The target is a DUF2286 domain-containing protein from Thermoproteaceae, possibly one domain of it: MYRVYDRRVEIPIRISKGADEQARLRKLERWPREAGMTVVLDESGSNFSKLVQIYAADYGLELGEKKWDVKTEGDTIRAKLEIPLLKGGEVKGVAVMDVQIPKTPGGEEGNNVVYTADVQYYIEIDEQVLAESTTSGVVEFTL

The starting design is a 63-residue minibinder: MDEELLKFVFLDAVLAGLRAMEGIKRVDYTYEVEDDGYVTFYLTLYDKDDNELDARVRFRVRR

Predicted starting complex, target first:
């Protein structure tokens, strides 16, 4: 039994640099230094796990231990999160979130350095894709 | 499907990208729901010694 979903989400990501950006950042001083939520990146992925759990519950499956694979492949930085889907301890499917970012910026827009990230996820049970999304974002930051 | 959850799933996707970039250990974030149906996330980045990095990440999720 399976169901296939196709979803598309656009994530425009903006990171600033330069002197004009420092003035802009001062105007954004409400940025989440004091009242925001905190994520330790080694422990991230809990929201994807919650999404996967919704699909897994429909098929009577349980989530196994999530596994991160983070590496550099040539000019691409890749982070991959994998969650096995289990029934009676036996693997019946997998959920994957895969993020790829070029090491070389795609360009500059004003005072920003722009990176494009390719982000996709899918949930597969019995070799049938149940949900997937592909999105591209622009990551703009100053380091 | 919980639409609030979908917004935070895409936060996880951005965090996965940041995890792939060396030197970032912790992220503090907040978000705003905009009048145009977008949700804008604001991220502050920290290294392993809790020093705030001189970079900001902002992105929007649309419906």

The site combines a hydrophobic surface with an exposed strand edge. The binder's first helix lies against target Asn47, Phe48, Leu51, Trp68 and Val119, while its first strand pairs with the backbone of target Met37, Val39 and Leu41. All structures and outcomes here are computed, and only experiments could confirm them. Every substitution is in the binder, and each step is compared with the current lead, initially the starting design.

## Step 1: position 32

The substitution p.Glu32Asp is predicted to be damaging. Binder Glu32 forms a salt bridge with target Arg30. Aspartate keeps the charge but is one methylene shorter, so it may reach less well. The variant cannot be placed reliably on the target, leaving its contacts unknown, and it is dropped.

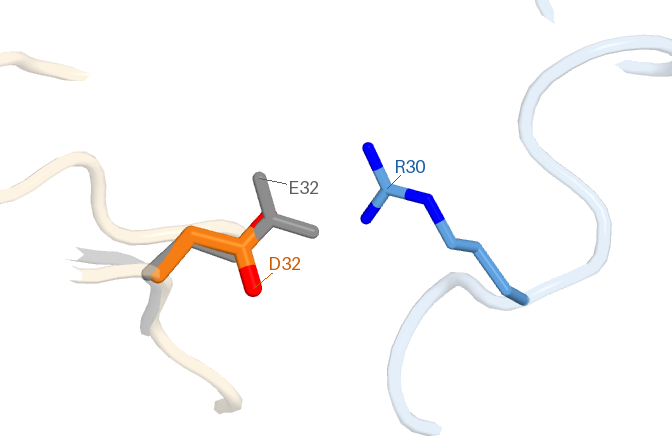
p.Glu32Asp by target Arg30, overlaid on the earlier pose, with the old side chain gray, the new one orange and target residues blue. Only one of the repeated predictions is pictured each time, with dashes for its possible hydrogen bonds; the text counts only contacts that most of the models share.

## Step 2: positions 29 and 57

With p.Tyr29Val and p.Val57Asn, the modelled interface deteriorates. Binder Tyr29 pairs with the backbone of target Met37 and lies against Met37 and Val39, a surface valine would cover less fully. Binder Val57 only grazes the target, but asparagine is less suited to a strand. No dependable pose emerges, and either change could be responsible.

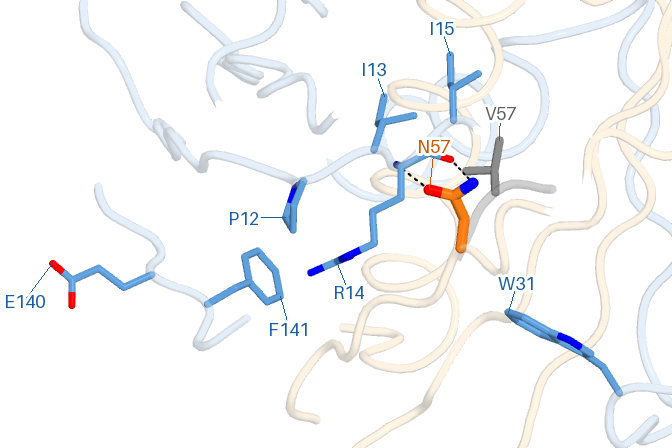
p.Val57Asn near target Ile13, Arg14, Ile15, Trp31 and Phe141.

## Step 3: positions 15 and 20

Predicted affinity falls with p.Leu15Trp and p.Ala20Leu. Binder Leu15 rests on target Val39, Leu41 and Ser44, and binder Ala20 on target Ile77. Both replacements add bulk where the helix already meets the target. Crowding is plausible, though the variant's placement is too uncertain to show it.

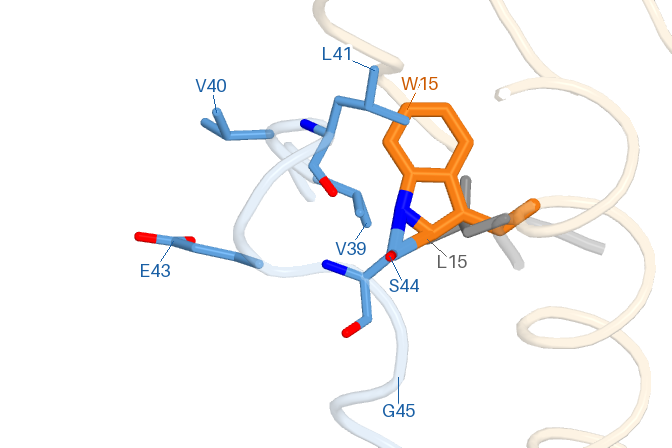
p.Leu15Trp beside target Val39, Leu41 and Ser44.

## Step 4: positions 12 and 32

Combining p.Asp12Ser with p.Glu32Asp is predicted to be harmful, and gives no trustworthy pose. Binder Asp12 hydrogen-bonds to the backbone of target Ser46, Asn47 and Phe48. A carboxylate suits these amides at the start of a helix, and serine would struggle to serve all three. However, p.Glu32Asp is already unfavorable alone, so serine's share is unknown.

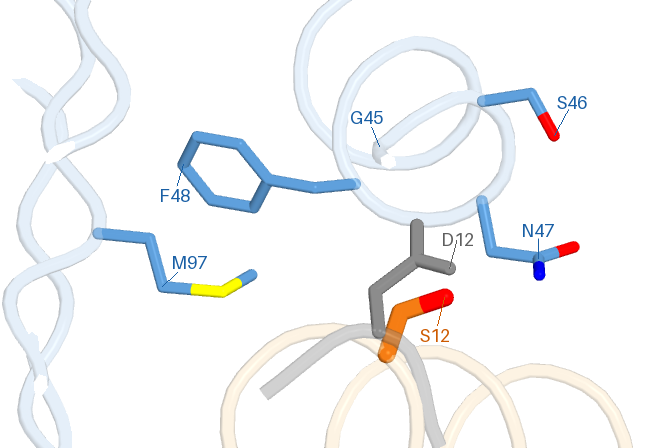
p.Asp12Ser by target Ser46, Asn47 and Phe48, overlaid on the earlier pose.

## Step 5: positions 8, 15, 46 and 56

Together, p.Phe8Trp, p.Leu15Phe, p.Tyr46Ser and p.Arg56His are predicted to be damaging. In the lead, binder Phe8 meets target Asn47, binder Arg56 lies on target Leu25 and Trp31, and binder Tyr46 only brushes the target. The variant has no clear position. A larger ring at 15 again accompanies a loss, but is not isolated, and the starting design remains the lead.

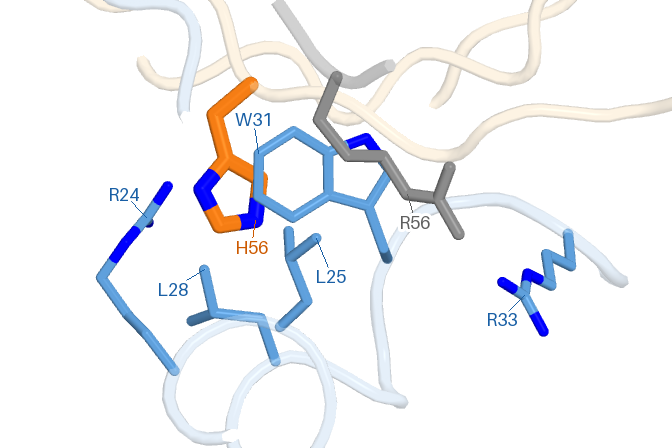
p.Arg56His near target Leu25 and Trp31, overlaid on the earlier pose.

## Step 6: position 20

On its own, p.Ala20Thr lowers predicted affinity. Binder Ala20 sets its methyl against target Ile77, and the threonine variant finds no reliable pose. Tight space would fit both this result and the one with leucine. Threonine's branched side chain also suits helices less well.

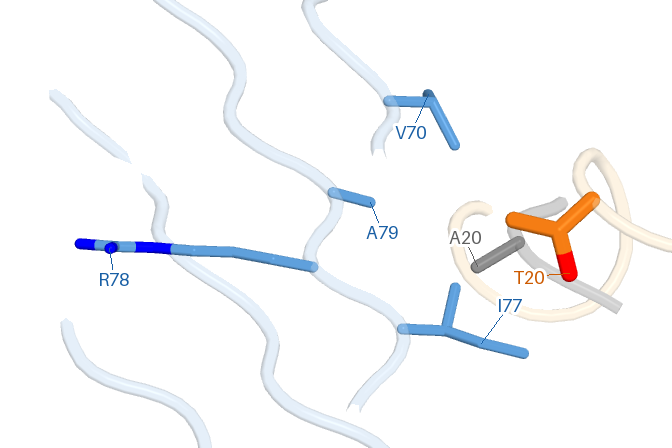
p.Ala20Thr beside target Val70, Ile77 and Ala79.

## Step 7: positions 6 and 62

The pair p.Leu6Ile and p.Arg62Pro is predicted to be highly advantageous, and becomes the current lead. Binder Leu6 rests on target Leu51, whereas Ile6 only skims target Tyr5, Arg7 and Tyr121. Binder Arg62 has no lasting partner, but Pro62 sits against target Val9. Nearby, binder Val61 gains target Ile11 and binder Arg58 gains target Arg14, while a few helix contacts lapse. Proline may steady the tail against this hydrophobic strand, although the two substitutions cannot be separated.

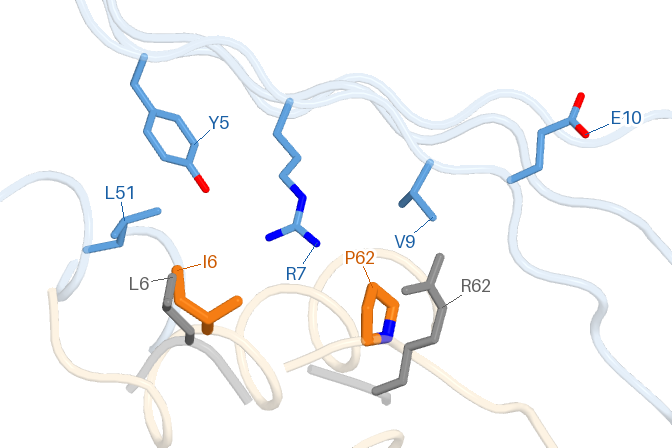
p.Leu6Ile and p.Arg62Pro with target Tyr5, Arg7, Val9 and Leu51.

## Step 8: positions 29, 32, 59 and 60

The modelled interface deteriorates sharply with p.Tyr29Leu, p.Glu32Lys, p.Phe59Leu and p.Arg60Ala, and no dependable pose remains. The binder gives up the rings that cover target Met37 and Val39 (Tyr29) and target Ile11 and Ile13 (Phe59). Lysine at 32 would also put a positive charge beside target Arg30, in place of a salt bridge. Binder Arg60 has little contact to lose. Several of these changes may contribute.

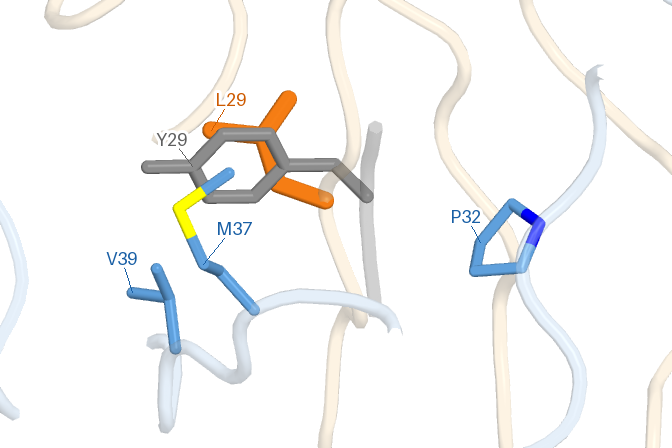
p.Tyr29Leu by target Met37 and Val39, overlaid on the earlier pose.

## Step 9: positions 6, 10, 19 and 27

As a group, p.Ile6Leu, p.Phe10Pro, p.Arg19Tyr and p.Val27Ala are predicted to be tolerated, with essentially no change. Position 6 stays peripheral, and binder Pro10 loses most of phenylalanine's packing on target Arg7, Val9, Ile11 and Tyr121. Binder Tyr19 keeps arginine's contact with target Leu41, leaves Trp68, and adds Val40, Ser44 and a hydrogen bond to the Val39 backbone. Binder Ala27 loses target Leu41 but still pairs with Val39. Gains and losses may cancel, and the lead is unchanged.

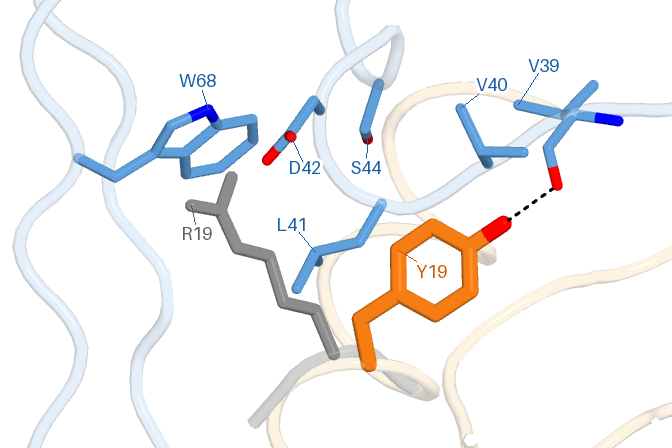
p.Arg19Tyr among target Val39, Val40, Leu41, Ser44 and Trp68.

## Step 10: positions 1, 5, 24 and 25

Predicted affinity falls steeply with p.Met1Phe, p.Leu5Glu, p.Ile24Tyr and p.Lys25Met. Binder Met1 and Leu5 both cover target Leu51, while binder Ile24 and Lys25 meet target Leu41 through side chain and backbone, respectively. Putting a charge at the hydrophobic contact of position 5 is one likely cost, and the new rings may fit poorly. Without a credible pose, these remain inferences.

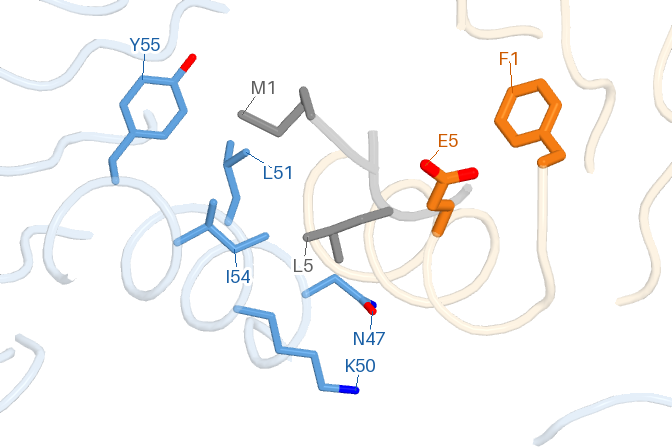
p.Leu5Glu and p.Met1Phe near target Lys50, Leu51 and Tyr55, overlaid on the earlier pose.

## Step 11: positions 16, 18, 21 and 25

The set p.Ala16Val, p.Leu18Arg, p.Met21Leu and p.Lys25Ile is predicted to be very harmful. Binder Ala16 sits against target Trp68 and binder Met21 against target Ile77, where branched replacements may be awkward. Binder Leu18 hardly meets the target, but arginine could bring charge into nonpolar surroundings. The variant cannot be positioned with confidence, so no single cause stands out.

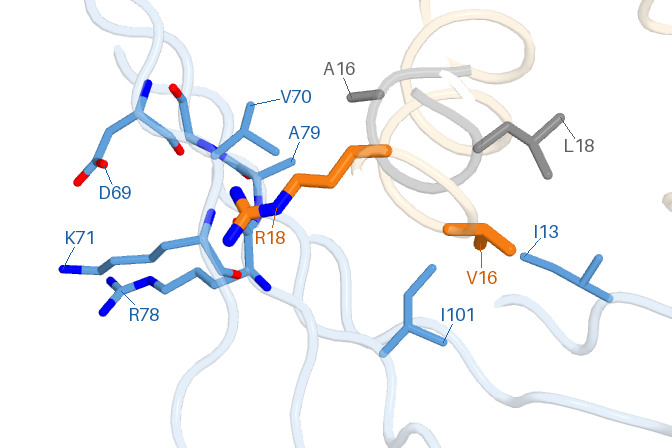
p.Ala16Val and p.Leu18Arg near target Ile13, Val70, Ala79 and Ile101, overlaid on the earlier pose.

## Step 12: positions 27, 29, 44 and 46

With p.Val27Ala, p.Tyr29Val, p.Thr44Val and p.Tyr46Glu, the modelled interface deteriorates greatly and the pose becomes uncertain. Shrinking binder positions 27 and 29 together would strip packing from target Met37, Val39 and Leu41. Binder Thr44 and Tyr46 have little or no target contact, so their replacements might act through the binder's fold. The lead from step 7 stands.

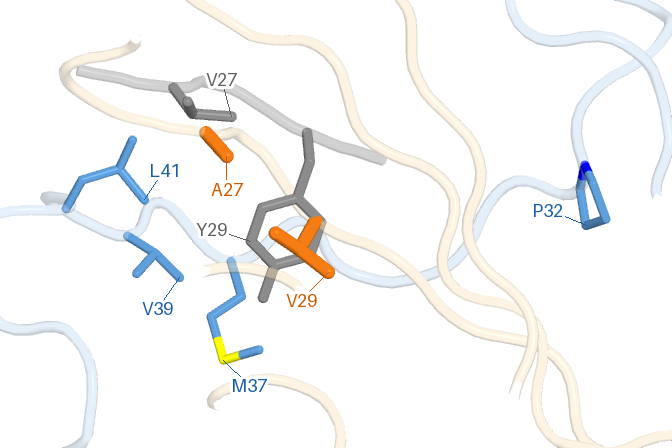
p.Tyr29Val and p.Val27Ala along target Met37, Val39 and Leu41.

## Step 13: position 33

The substitution p.Val33Asp is predicted to be helpful and is carried forward. Neither residue maintains contact with the target, so the contacts do not explain the gain.

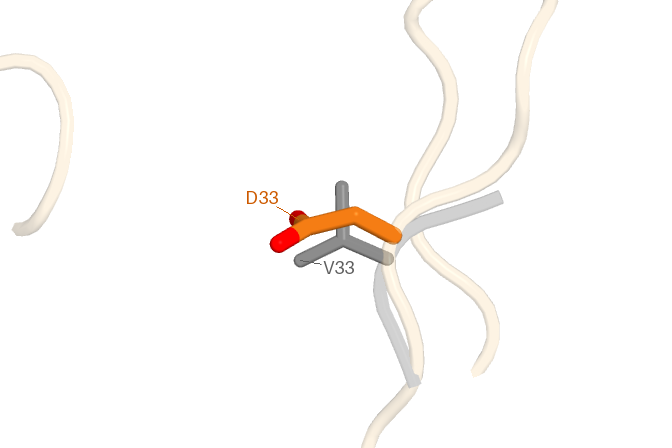
p.Val33Asp, with no target residue close enough to draw.

## Step 14: positions 22, 25, 27 and 53

Predicted affinity rises with p.Glu22Ile, p.Lys25Glu, p.Val27Ala and p.Leu53Ile, giving a new lead in a shifted pose. Binder Glu22 and Leu53 have no steady partners, whereas Ile22 and Ile53 both meet target Phe141, and Ile22 also reaches target Ile11. Binder Leu18 gains target Val139, and binder Phe10 moves from target Arg7 and Val9 to Val119 and Thr135.

Binder positions 25 and 27 keep their backbone pairing, although Glu25 lies near the like-charged target Asp42 and Ala27 loses target Leu41. The new hydrophobic cluster plausibly outweighs these costs, but the credit belongs to the group.

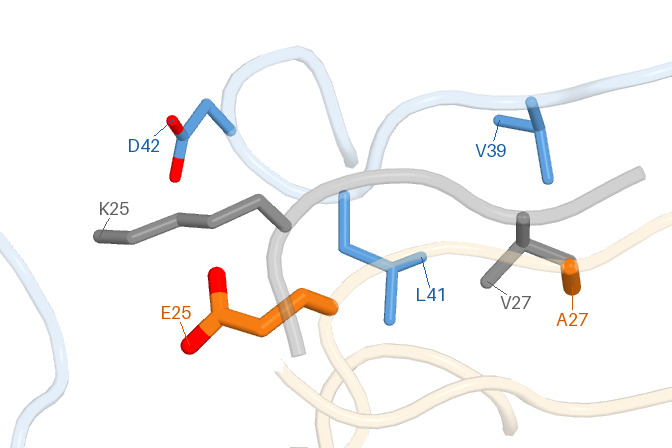
p.Lys25Glu and p.Val27Ala beside target Val39, Leu41 and Asp42.

## Step 15: position 29

Alone, p.Tyr29Thr is predicted to be damaging and is not kept. Binder Tyr29 both covers target Met37 and pairs with its backbone, while Thr29 does neither and merely brushes target Tyr5. The ring may hold this end of the strand in place, which also fits the losses in variants carrying valine or leucine here.

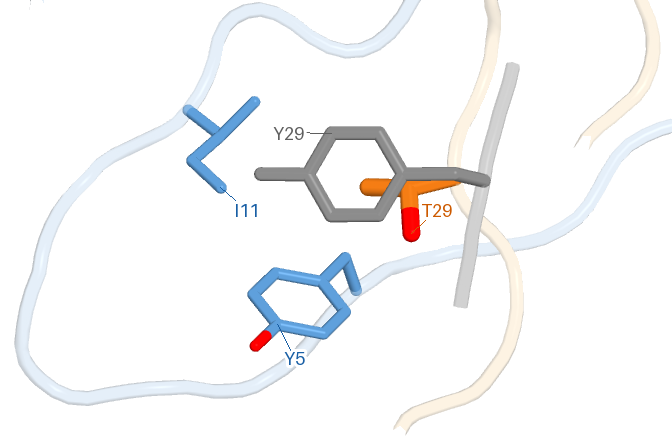
p.Tyr29Thr near target Tyr5 and Ile11, with the old binder overlaid on the new pose.

## Step 16: positions 18 and 46

Predicted affinity drops markedly with p.Leu18Ala and p.Tyr46Phe. Binder Ala18 no longer reaches target Val139, and position 46 loses a glancing contact with target Arg24. The pose shifts: binder Phe10 returns to target Arg7 and Val9, and binder Ile22 and Ala55 leave target Phe141. Leu18 may support that cluster, though an effect of the lost tyrosine hydroxyl cannot be excluded.

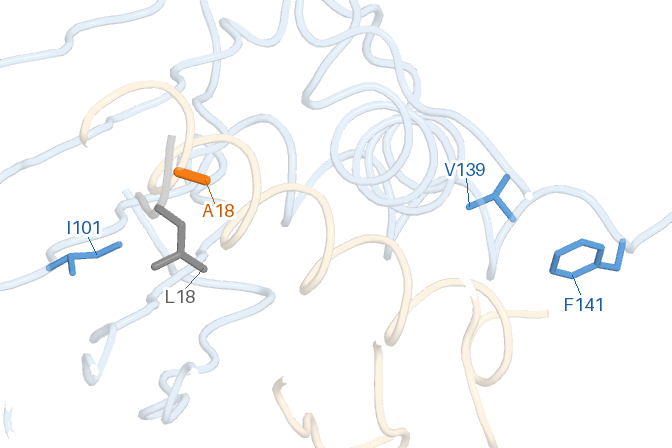
p.Leu18Ala near target Ile101, Val139 and Phe141.

## What the predictions favor

The best design overall is that of step 14, which also carries the substitutions of steps 7 and 13 and is predicted to bind far better than the start: MDEELIKFVFLDAVLAGLRAMIGIERADYTYEDEDDGYVTFYLTLYDKDDNEIDARVRFRVPR

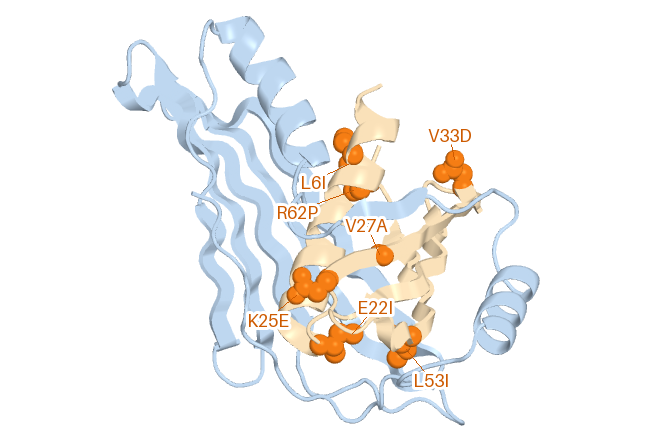
The final complex, with the target pale blue, the binder pale orange and side chains that differ from the start as orange spheres.

The predictions favor a hydrophobic helix with strand pairing on two sides. Binder positions 25, 27 and 29 pair with target Leu41, Val39 and Met37, and positions 54, 56 and 58 with target Thr142, Glu140 and Val138. Binder Leu5 and Val9 cover target Leu51, while binder Leu18, Met21, Ile22 and Ile53 supply nonpolar side chains around target Val139 and Phe141. Binder Asp12 caps the target helix at Ser46 to Phe48, and binder Arg19 and Arg56 form salt bridges with target Asp42 and Glu140.

Single substitutions support keeping tyrosine at binder position 29 and a small alanine at 20, with glutamate preferred to aspartate at 32 and aspartate to valine at 33. The results at 20 and 32 come from the starting pose. Grouped substitutions, less certainly, favor Ile6 with Pro62, and argue against extra bulk at 15 and 16, charge at 5, and replacing Leu18 with a small or charged residue.